The target is the sulfur carrier protein ThiS from Alteromonadaceae.

Target sequence: MINIEFNGQAQSLDAELNIEQLLALHQQAPEGIAVVLNGNIVTRSEWASTKLADQAKVRVFRAIAGG

Starting antibody Fv, numbered sequentially along each chain: VH: QVQLQQSGAELVRAGSSVKMSCKASGYSFSLYSINWVKQRPGQGLEWIGYIIPASSFSSYNEKFKGKTTLTVDRSSSTAYMQLRSLTSEDAAVYFCARLGYKSPTVPLIGFDSWGQGTTLTVSS VL: DIQMTQTTSSLSASLGDRVTISCRASQDINKYLNWYQQKPDGTVKLLIYYASNLQSGVPSRFSGSGSGTDYSLTISNLEHEDIATYFCQQGYDLPWTFGGGTKLEIK

Predicted starting complex, target first:
Amino acid sequence: MINIEFNGQAQSLDAELNIEQLLALHQQAPEGIAVVLNGNIVTRSEWASTKLADQAKVRVFRAIAGG
Amino acid sequence: QVQLQQSGAELVRAGSSVKMSCKASGYSFSLYSINWVKQRPGQGLEWIGYIIPASSFSSYNEKFKGKTTLTVDRSSSTAYMQLRSLTSEDAAVYFCARLGYKSPTVPLIGFDSWGQGTTLTVSS
Amino acid sequence: DIQMTQTTSSLSASLGDRVTISCRASQDINKYLNWYQQKPDGTVKLLIYYASNLQSGVPSRFSGSGSGTDYSLTISNLEHEDIATYFCQQGYDLPWTFGGGTKLEIK
């Protein structure tokens, strides 16, 4: 079990997840979104190989201003 | 083998609350989010929101904020939806559904398993 | 919100026919378009995901196509069990939205 922060909200995860799995759980289609892990951009090609560590801070947002 | 078993039909008085359940089996409950969908008679389908069993994080369609609360009990692999302040507009069939995905490519594959639905009737 | 439009609300066809059901999105949804079947008893199942991928256990007479804003579901060699209402749904951006449905009847 690890504790992470997703878009400013604390979450306890009872399974080992990578960024790709976290996005799927949060219903995120991959097109047009950006992921920042601990202040660093994680590109789409890196999502499946980037495991979440305890205390990870994840920011997810749509990168293209569509507003 | 993946199954979502929903609780039985409800007849509930207007102004009160109801809580219905969705018991999952045949897969790792924590690894797939549970979505809820409303269908009024002769109407289309409306997405209500989802909950992530691994964290209990939930998010709602704006139309249903304040009306609904989604929860899970991980020990029993069961998701719940509570509806409050019932009116005739809430009379519907409610489905739970699992959002599927394939790990290597992350295309969301839609709601790949559905419960049988719970019919809610609201009496005045 | 992304609006999904199925302009045909009901459709009659004969056994053995090929039918095509259309679905249009209010914006490009990048092939994140799913098709569901709801039988008369109310049960719902996934038929097609990501515009054209056939879900496991679904007969090959079902197929999907499309891109951008325009998508379709084709049912070949219609069988009695295909009597149902068919919904498209976009899975591109929240909130998830469905088309109004197309009810298929066998005449």
């Amino acid at each position: 079990m690890i504790n992470i922060e997703f878009n400013g909200q604390a979450q306890s995860l009872d399974a080992e997840l990578n960024i790709e799995q976290l996005l799927a759980l949060h219903q995120q289609a991959p097109e047009g979104i950006a992921v920042v892990l601990n202040g660093n951009i994680v590109t789409r090609s890196e999502w499946a190989s980037t495991k979440l560590a305890d205390q990870a801070k994840v920011r997810v947002f749509r990168a293209i201003a569509g507003g | 083998q993946v199954q979502l078993q929903q609780s039985g039909a409800e007849l509930v008085r207007a102004g009160s609350s109801v809580k219905m359940s969705c018991k999952a089996s045949g897969y790792s409950f924590s690894l797939y989010s549970i979505n809820w969908v409303k269908q009024r008679p002769g109407q289309g389908l409306e997405w209500i929101g989802y909950i992530i069993p691994a964290s209990s994080f939930s998010s709602y369609n704006e139309k249903f904020k304040g009306k609904t609360t989604l929860t899970v009990d991980r020990s029993s692999s069961t998701a719940y939806m509570q509806l409050r302040s019932l009116t005739s507009e809430d009379a519907a069939v409610y489905f739970c559904a699992r959002l599927g995905y394939k790990s290597p490519t992350v295309p969301l594959i839609g709601f790949d398993s559905w419960g049988q639905g719970t019919t809610l009737t609201v009496s005045s | 919100d992304i609006q999904m439009t199925q302009t045909t609300s009901s459709l009659s066809a004969s056994l053995g026919d090929r039918v095509t059901i259309s679905c249009r999105a209010s914006q490009d949804i990048n092939k994140y378009l799913n098709w569901y079947q709801q039988k008369p008893d109310g049960t719902v199942k996934l038929l097609i995901y990501y515009a054209s991928n056939l879900q496991s256990g679904v007969p090959s007479r079902f197929s999907g196509s499309g891109s951008g804003t325009d998508y379709s579901l084709t049912i070949s060699n219609l069988e009695h069990e295909d009597i149902a209402t068919y919904f498209c749904q976009q899975g591109y951006d929240l909130p998830w939205t469905f088309g109004g449905g197309t009810k298929l009847e066998i005449k």

All structures and binding changes are computed rather than measured, and reflect how a structure prediction model rates each mutant's interface.

## Mutant 1: VH 50 and 52

VH Y50W and I52T alter two residues beside target H26. The tyrosine hydrogen-bonds to its backbone and lies against target H26 and Q27, while the isoleucine contacts target L25 and H26. The pair is predicted to diminish binding. No reliable pose emerges, so a poor fit of the larger indole or the more polar threonine is only a conjecture.

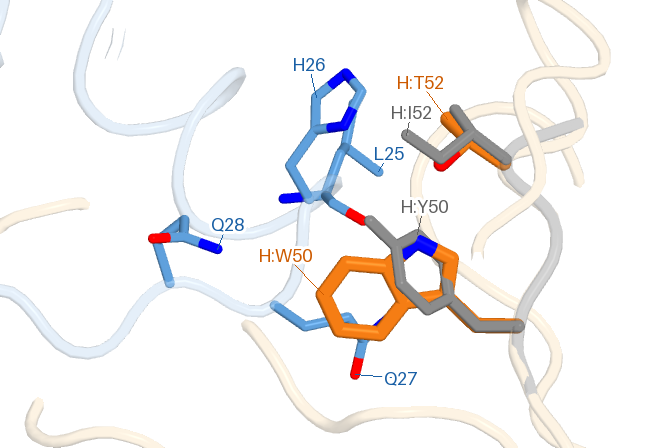
VH Y50W and I52T overlaid on the parent pose, with old side chains gray, new ones orange, and target L25, H26, Q27 and Q28 blue. Here and below, any dashes link polar atoms that lie close in one sampled model; the discussion ignores those that don't recur across predictions.

## Mutant 2: VH 30, 57, 103 and VL 94

VH S30D, F57I and S103G accompany VL L94T. In that order, the original residues hydrogen-bond to target D14, pack against H26, graze E20 and contact Q27. The predicted effect is negative, and the complex cannot be modelled with confidence. An aspartate near target D14 may be repelled, though any of the mutations could contribute.

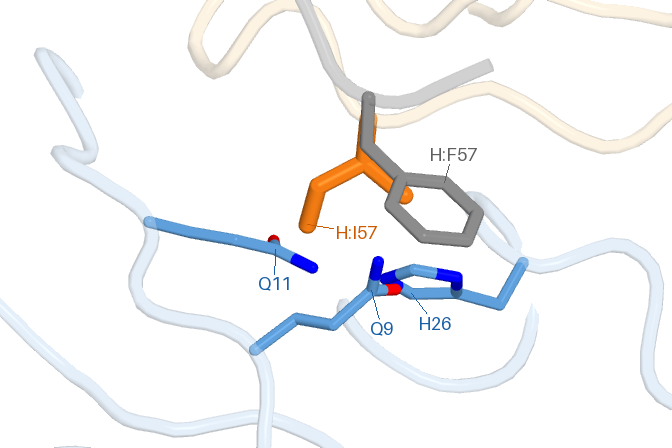
VH F57I overlaid on the parent pose, with target Q9, Q11 and H26.

## Mutant 3: VH 55 and 105

VH S55H replaces a serine that skims target Q11, S12 and L13, and VH T105K a threonine at the fringe of target E20 and R44. This mutant is inferior by the score. Its pose is uncertain, but one or both sites may lack room for a larger side chain.

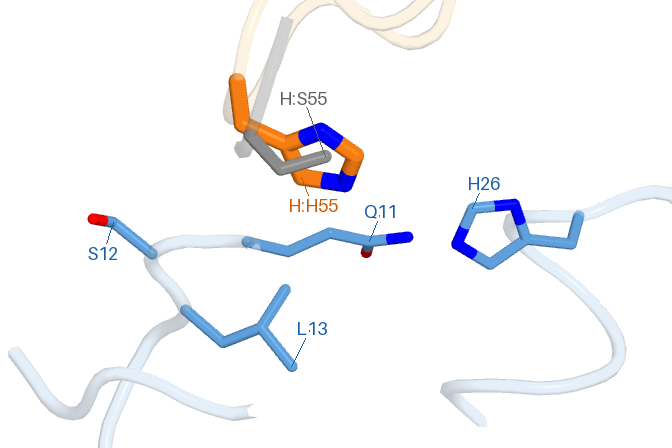
VH S55H with target Q11, S12, L13 and H26.

## Mutant 4: VH 50 and 99

VH Y50I removes the ring and hydroxyl that engage target H26, and VH L99I reshapes a leucine that, like the tyrosine, rests against target Q27. The combination is computed to be unfavorable. There is no dependable structure, although a second setback involving VH Y50 suggests that tyrosine suits this position.

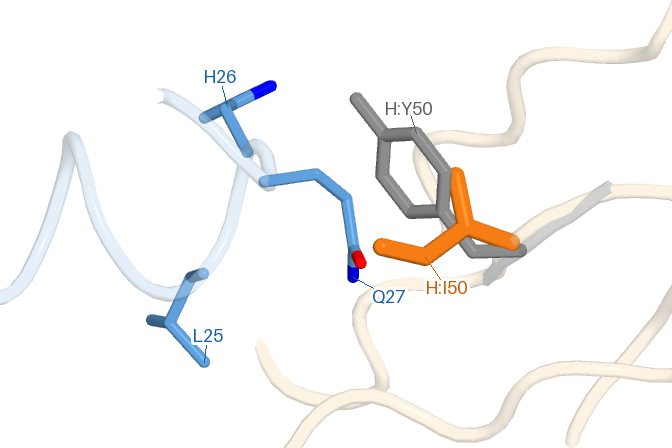
VH Y50I overlaid on the parent pose, with target L25, H26 and Q27.

## Mutant 5: VH 99 and 106

VH L99Y and V106Y put tyrosines in place of aliphatic residues touching target Q27 and E20, respectively. Together they are predicted to boost binding, and this mutant becomes the parent sequence.

VH Y99 still meets target Q27, VH Y106 spans target E20, P30 and W47, and VL Y92 gains packing against target R62. The hydrogen bonds from VH S30 to target D14 and from VH Y50 to the target H26 backbone disappear, as does the contact of VL L94 with target Q27. The broader aromatic surface plausibly outweighs these losses, but neither mutation can be credited alone.

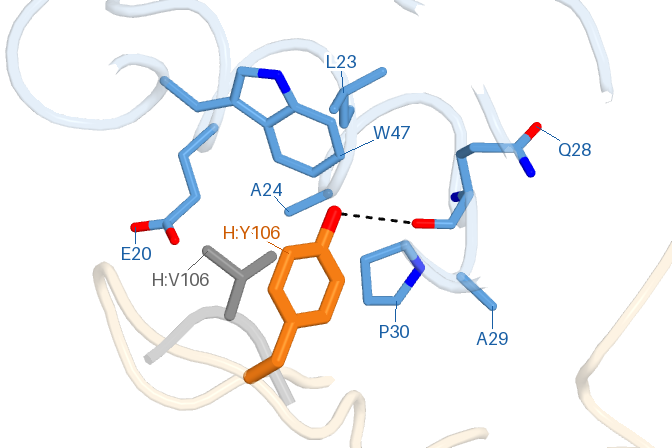
VH V106Y with target residues including E20, P30 and W47.

## Mutant 6: VH 55 and 106

VH S55V changes a serine now resting on target Q11, and VH Y106F strips the hydroxyl from the ring beside target E20, P30 and W47. The predicted effect is strongly negative. With no trustworthy pose, the loss of either hydroxyl cannot be distinguished from crowding by the branched valine.

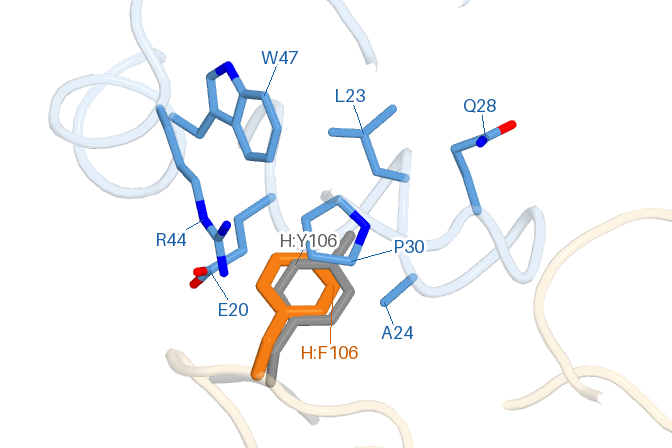
VH Y106F with target residues including E20, P30, R44 and W47.

## Mutant 7: VH 31, 54, 99 and 108

The mutations are VH L31H, A54H, Y99R and L108F. VH L31 only brushes target L25, and VH A54 target M1 and S12. VH Y99 contacts target Q27, while VH L108 covers target A24, Q27 and Q28. The mutant is far inferior by the score and has no well-defined pose. Added charge or bulk around target Q27 is a possible cause.

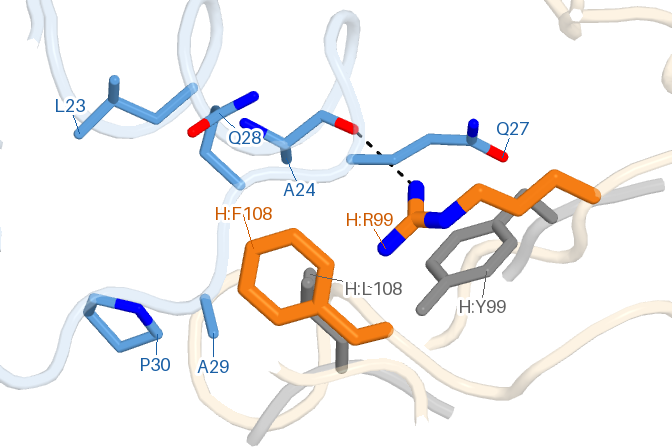
VH L108F and Y99R with target residues including A24, Q27 and Q28.

## Mutant 8: VH 55 and 99

VH S55Q and Y99Q introduce glutamines where the parent sequence touches target Q11 and Q27, respectively. The change is computed to be unfavorable. VH Q99 keeps its contact and VH Y50 regains its bond to the target H26 backbone, but VH Q55 finds no stable partner. Position 55 is therefore the likelier source of the loss.

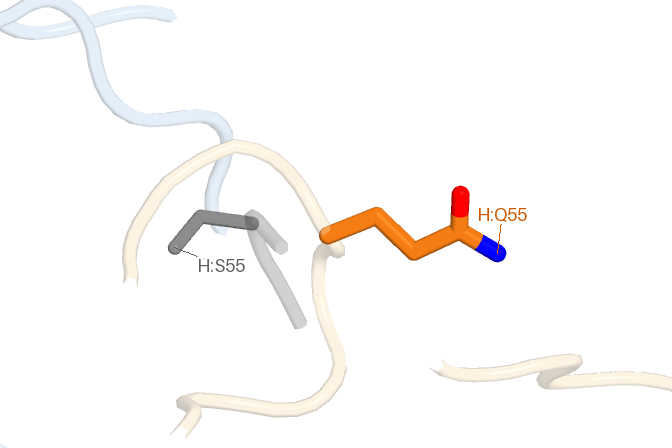
VH S55Q, with the parent overlaid on the new pose and no target residue near enough to draw.

## Mutant 9: VL 92

VL Y92F removes the hydroxyl from a tyrosine that packs against and hydrogen-bonds to target R62. Predicted binding is essentially unchanged, and the parent sequence is retained. The phenylalanine still lies against the arginine and bonds to it through the backbone, which suggests that the hydroxyl is dispensable.

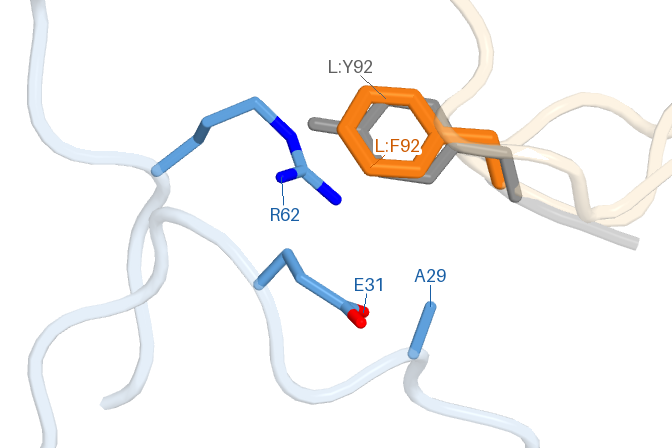
VL Y92F with target A29, E31 and R62.

## Mutant 10: VH 35, 50, 105 and VL 32

VH N35R, Y50S and T105M are combined with VL Y32L. VH N35 and Y50 hydrogen-bond to target Q27 and H26, respectively, and VH T105 grazes target E20. VL Y32 lies across target A29, P30 and E31, bonding to the last. The set is predicted to diminish binding greatly. No convincing pose remains, perhaps because two aromatic surfaces vanish while a long cation replaces a compact amide.

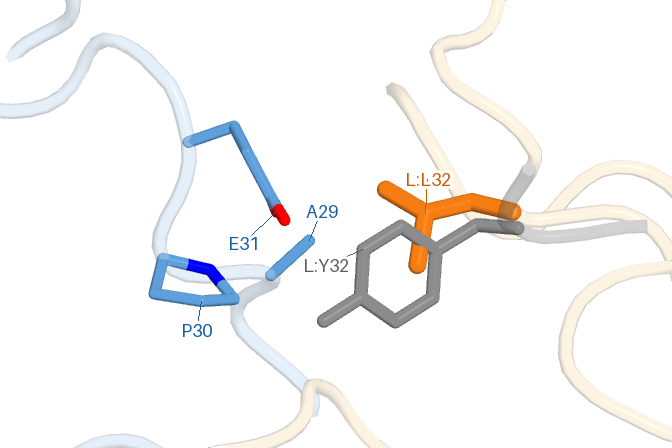
VL Y32L overlaid on the parent pose, with target A29, P30 and E31.

## Mutant 11: VH 54

VH A54V enlarges an alanine that hardly reaches target M1 and S12. The predicted effect is positive, and the mutation joins the parent sequence. The valine makes light contact with target S12, L13, D14, A15 and L25. No single contact explains the gain, but the extra methyl groups may fill a shallow gap.

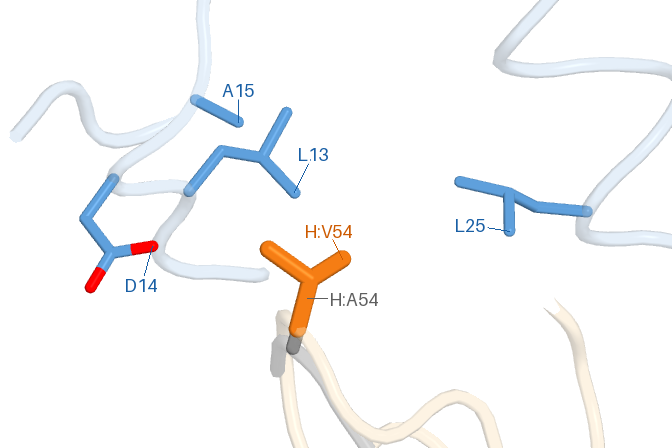
VH A54V with target L13, D14, A15 and L25.

## Mutant 12: VH 99

VH Y99R, now on its own, replaces the ring against target Q27. It is computed to be highly unfavorable, and no reliable pose is found. Leucine, tyrosine and glutamine all maintain this contact, so the site probably accepts varied neutral shapes but cannot compensate for a partly buried charge. This mutation could account for much of the loss in mutant 7.

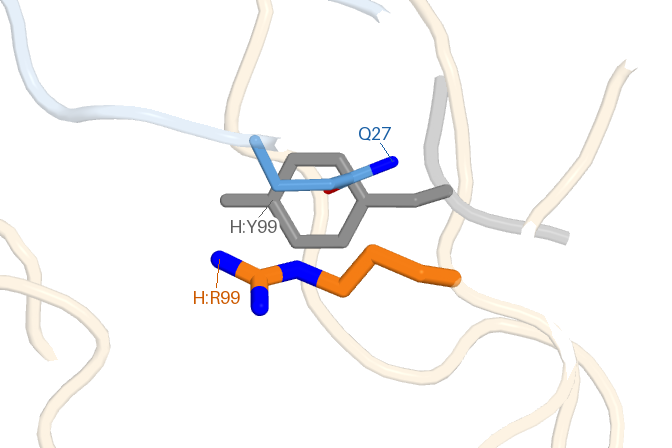
VH Y99R with target Q27.

## Mutant 13: VH 55 and 57

VH S55R replaces a serine that now hydrogen-bonds to target Q11, and VH F57G deletes a ring touching target Q9, Q11 and H26. The result is inferior by the score. The arginine only skims target A10 and Q11, the glycine holds no lasting contact, and the salt bridge from VH R74 to target D14 is lost. Contact gained between VH V54 and target Q11, and a bond from VH Y50 to the target H26 backbone, apparently do not compensate.

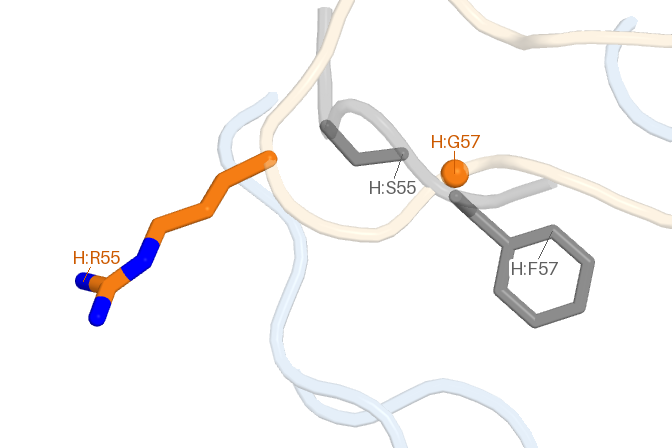
VH S55R and F57G, with the parent overlaid on the new pose and no target residue near enough to draw.

## Mutant 14: VH 52, 104 and VL 91, 92

VH I52A and P104G come with VL G91S and Y92F. VH I52 contacts target L25 and H26, VH P104 grazes target E20, VL G91 grazes target A29, and VL Y92 packs against and bonds to target R62. The combination is computed to be favorable and becomes the parent sequence.

VH A52 keeps target L25, VL F92 keeps its packing and backbone bond to target R62, and the other two remain peripheral. VH V54 now settles against target L13 and D14, forming a backbone-to-backbone hydrogen bond with the latter. Meanwhile, VH S33 and S55 lose their bonds to target Q27 and Q11, and VH F57 leaves target Q9. A smaller residue at VH 52 may let CDR-H2 reseat, although its effect is not isolated.

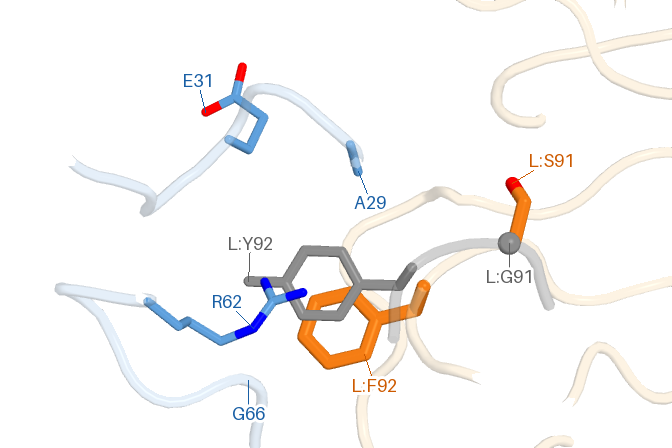
VL Y92F and G91S with target A29, E31, R62 and G66.

## Mutant 15: VH 35

VH N35Y exchanges an amide hydrogen-bonded to target Q27 for a phenol. It is predicted to diminish binding. The tyrosine both bonds to and packs against that glutamine, yet VH V54 loses contact with target L25. The larger ring may gain local contact at the expense of fit elsewhere.

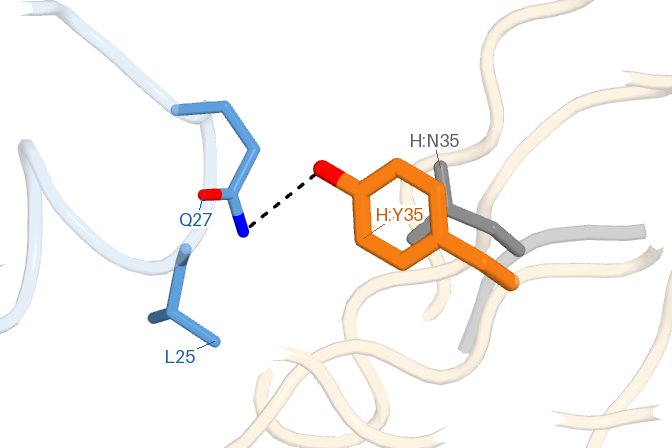
VH N35Y with target L25 and Q27.

## Mutant 16: VH 55 and 104

VH S55T adds a methyl group to a serine now skimming target Q11, S12 and L13, while VH G104E replaces a glycine at the edge of target E20. The predicted effect is strongly negative.

The threonine packs against target Q11 and L13, and the glutamate's backbone bonds to target E20. However, VH V54 loses its packing and backbone bond with target D14, and VH S33 shifts its bond from the target L25 backbone to Q27. Displacement of CDR-H2 and repulsion between the glutamates are both plausible causes.

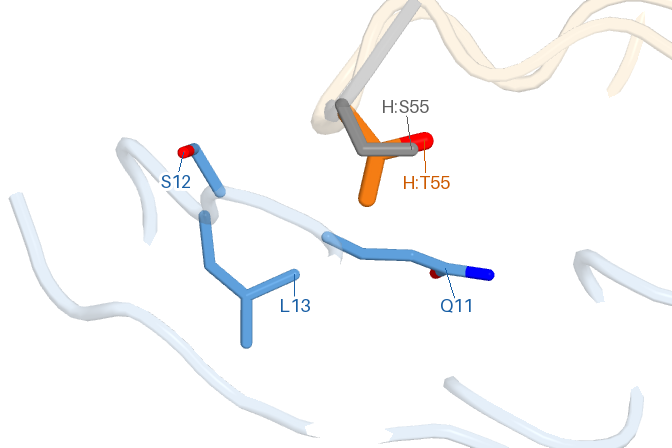
VH S55T with target Q11, S12 and L13.

## Mutant 17: VH 99 and VL 96

VH Y99Q and VL W96N substitute amides for two aromatic residues that press against target Q27. This mutant is superior by the score, and both mutations are kept.

VH Q99 maintains the contact, whereas VL N96 scarcely reaches it. VL L94 returns to target Q27, and VH S55 and VL Y32 regain bonds to target Q11 and E31, although VH V54 loses packing against target L25. Reduced crowding may let the surrounding loops settle. VH Y99Q also appears in the unfavorable mutant 8, so its value cannot be judged apart from its companions.

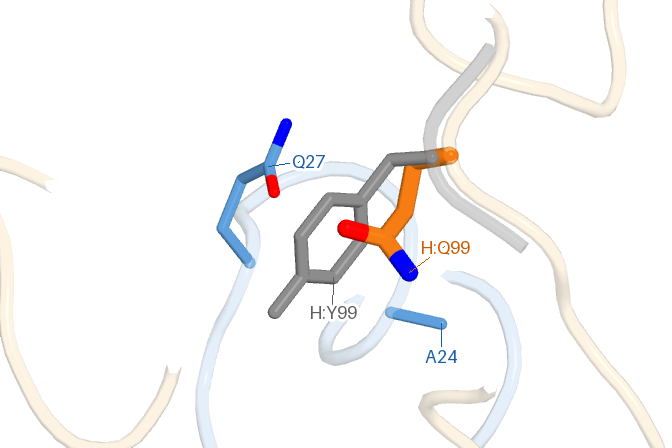
VH Y99Q with target A24 and Q27.

## The resulting design

Mutant 17 is the best design overall, far superior to the start by the score and with a confidently predicted interface. It carries VH I52A, A54V, L99Q, P104G and V106Y, with VL G91S, Y92F and W96N.

Final sequence: VH: QVQLQQSGAELVRAGSSVKMSCKASGYSFSLYSINWVKQRPGQGLEWIGYIAPVSSFSSYNEKFKGKTTLTVDRSSSTAYMQLRSLTSEDAAVYFCARQGYKSGTYPLIGFDSWGQGTTLTVSS VL: DIQMTQTTSSLSASLGDRVTISCRASQDINKYLNWYQQKPDGTVKLLIYYASNLQSGVPSRFSGSGSGTDYSLTISNLEHEDIATYFCQQSFDLPNTFGGGTKLEIK

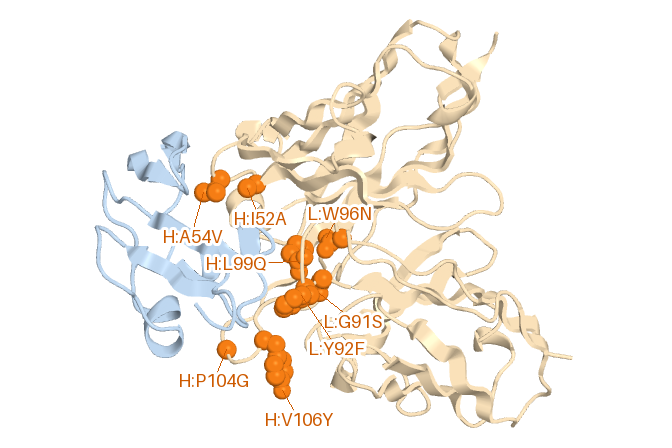
The final complex, with the target pale blue, the binder pale orange and side chains that differ from the start as orange spheres.

## What ThiS wants from a binder

Around target L25, H26 and Q27, the predictions favor neutral partners: compact hydrogen-bonding residues at VH 33 and 35, tyrosine at VH 50 and an uncharged side chain such as glutamine at VH 99. Along target Q11 to L17, they favor valine at VH 54, the only mutation to improve predicted binding on its own, flanked by small residues at VH 52 and 55 and a ring at VH 57. VH S30 and R74 supply polar partners for target D14.

Aromatic rings suit VL 32, over target A29 to E31, and VL 92, against target R62. CDR-H3 offers hydrogen bonds to target E20 through VH Y101, S103 and G104, and nonpolar packing through VH P107 and L108. VH Y106 is retained, although it is not among the final contacts.

The clearest things to avoid are arginine at VH 99 and tyrosine at VH 35, each computed to be unfavorable alone. Every mutant that replaces VH Y50 or enlarges VH S55 also loses predicted binding, as do those placing an acid near target D14 or E20, but these cautions rest on combined mutations.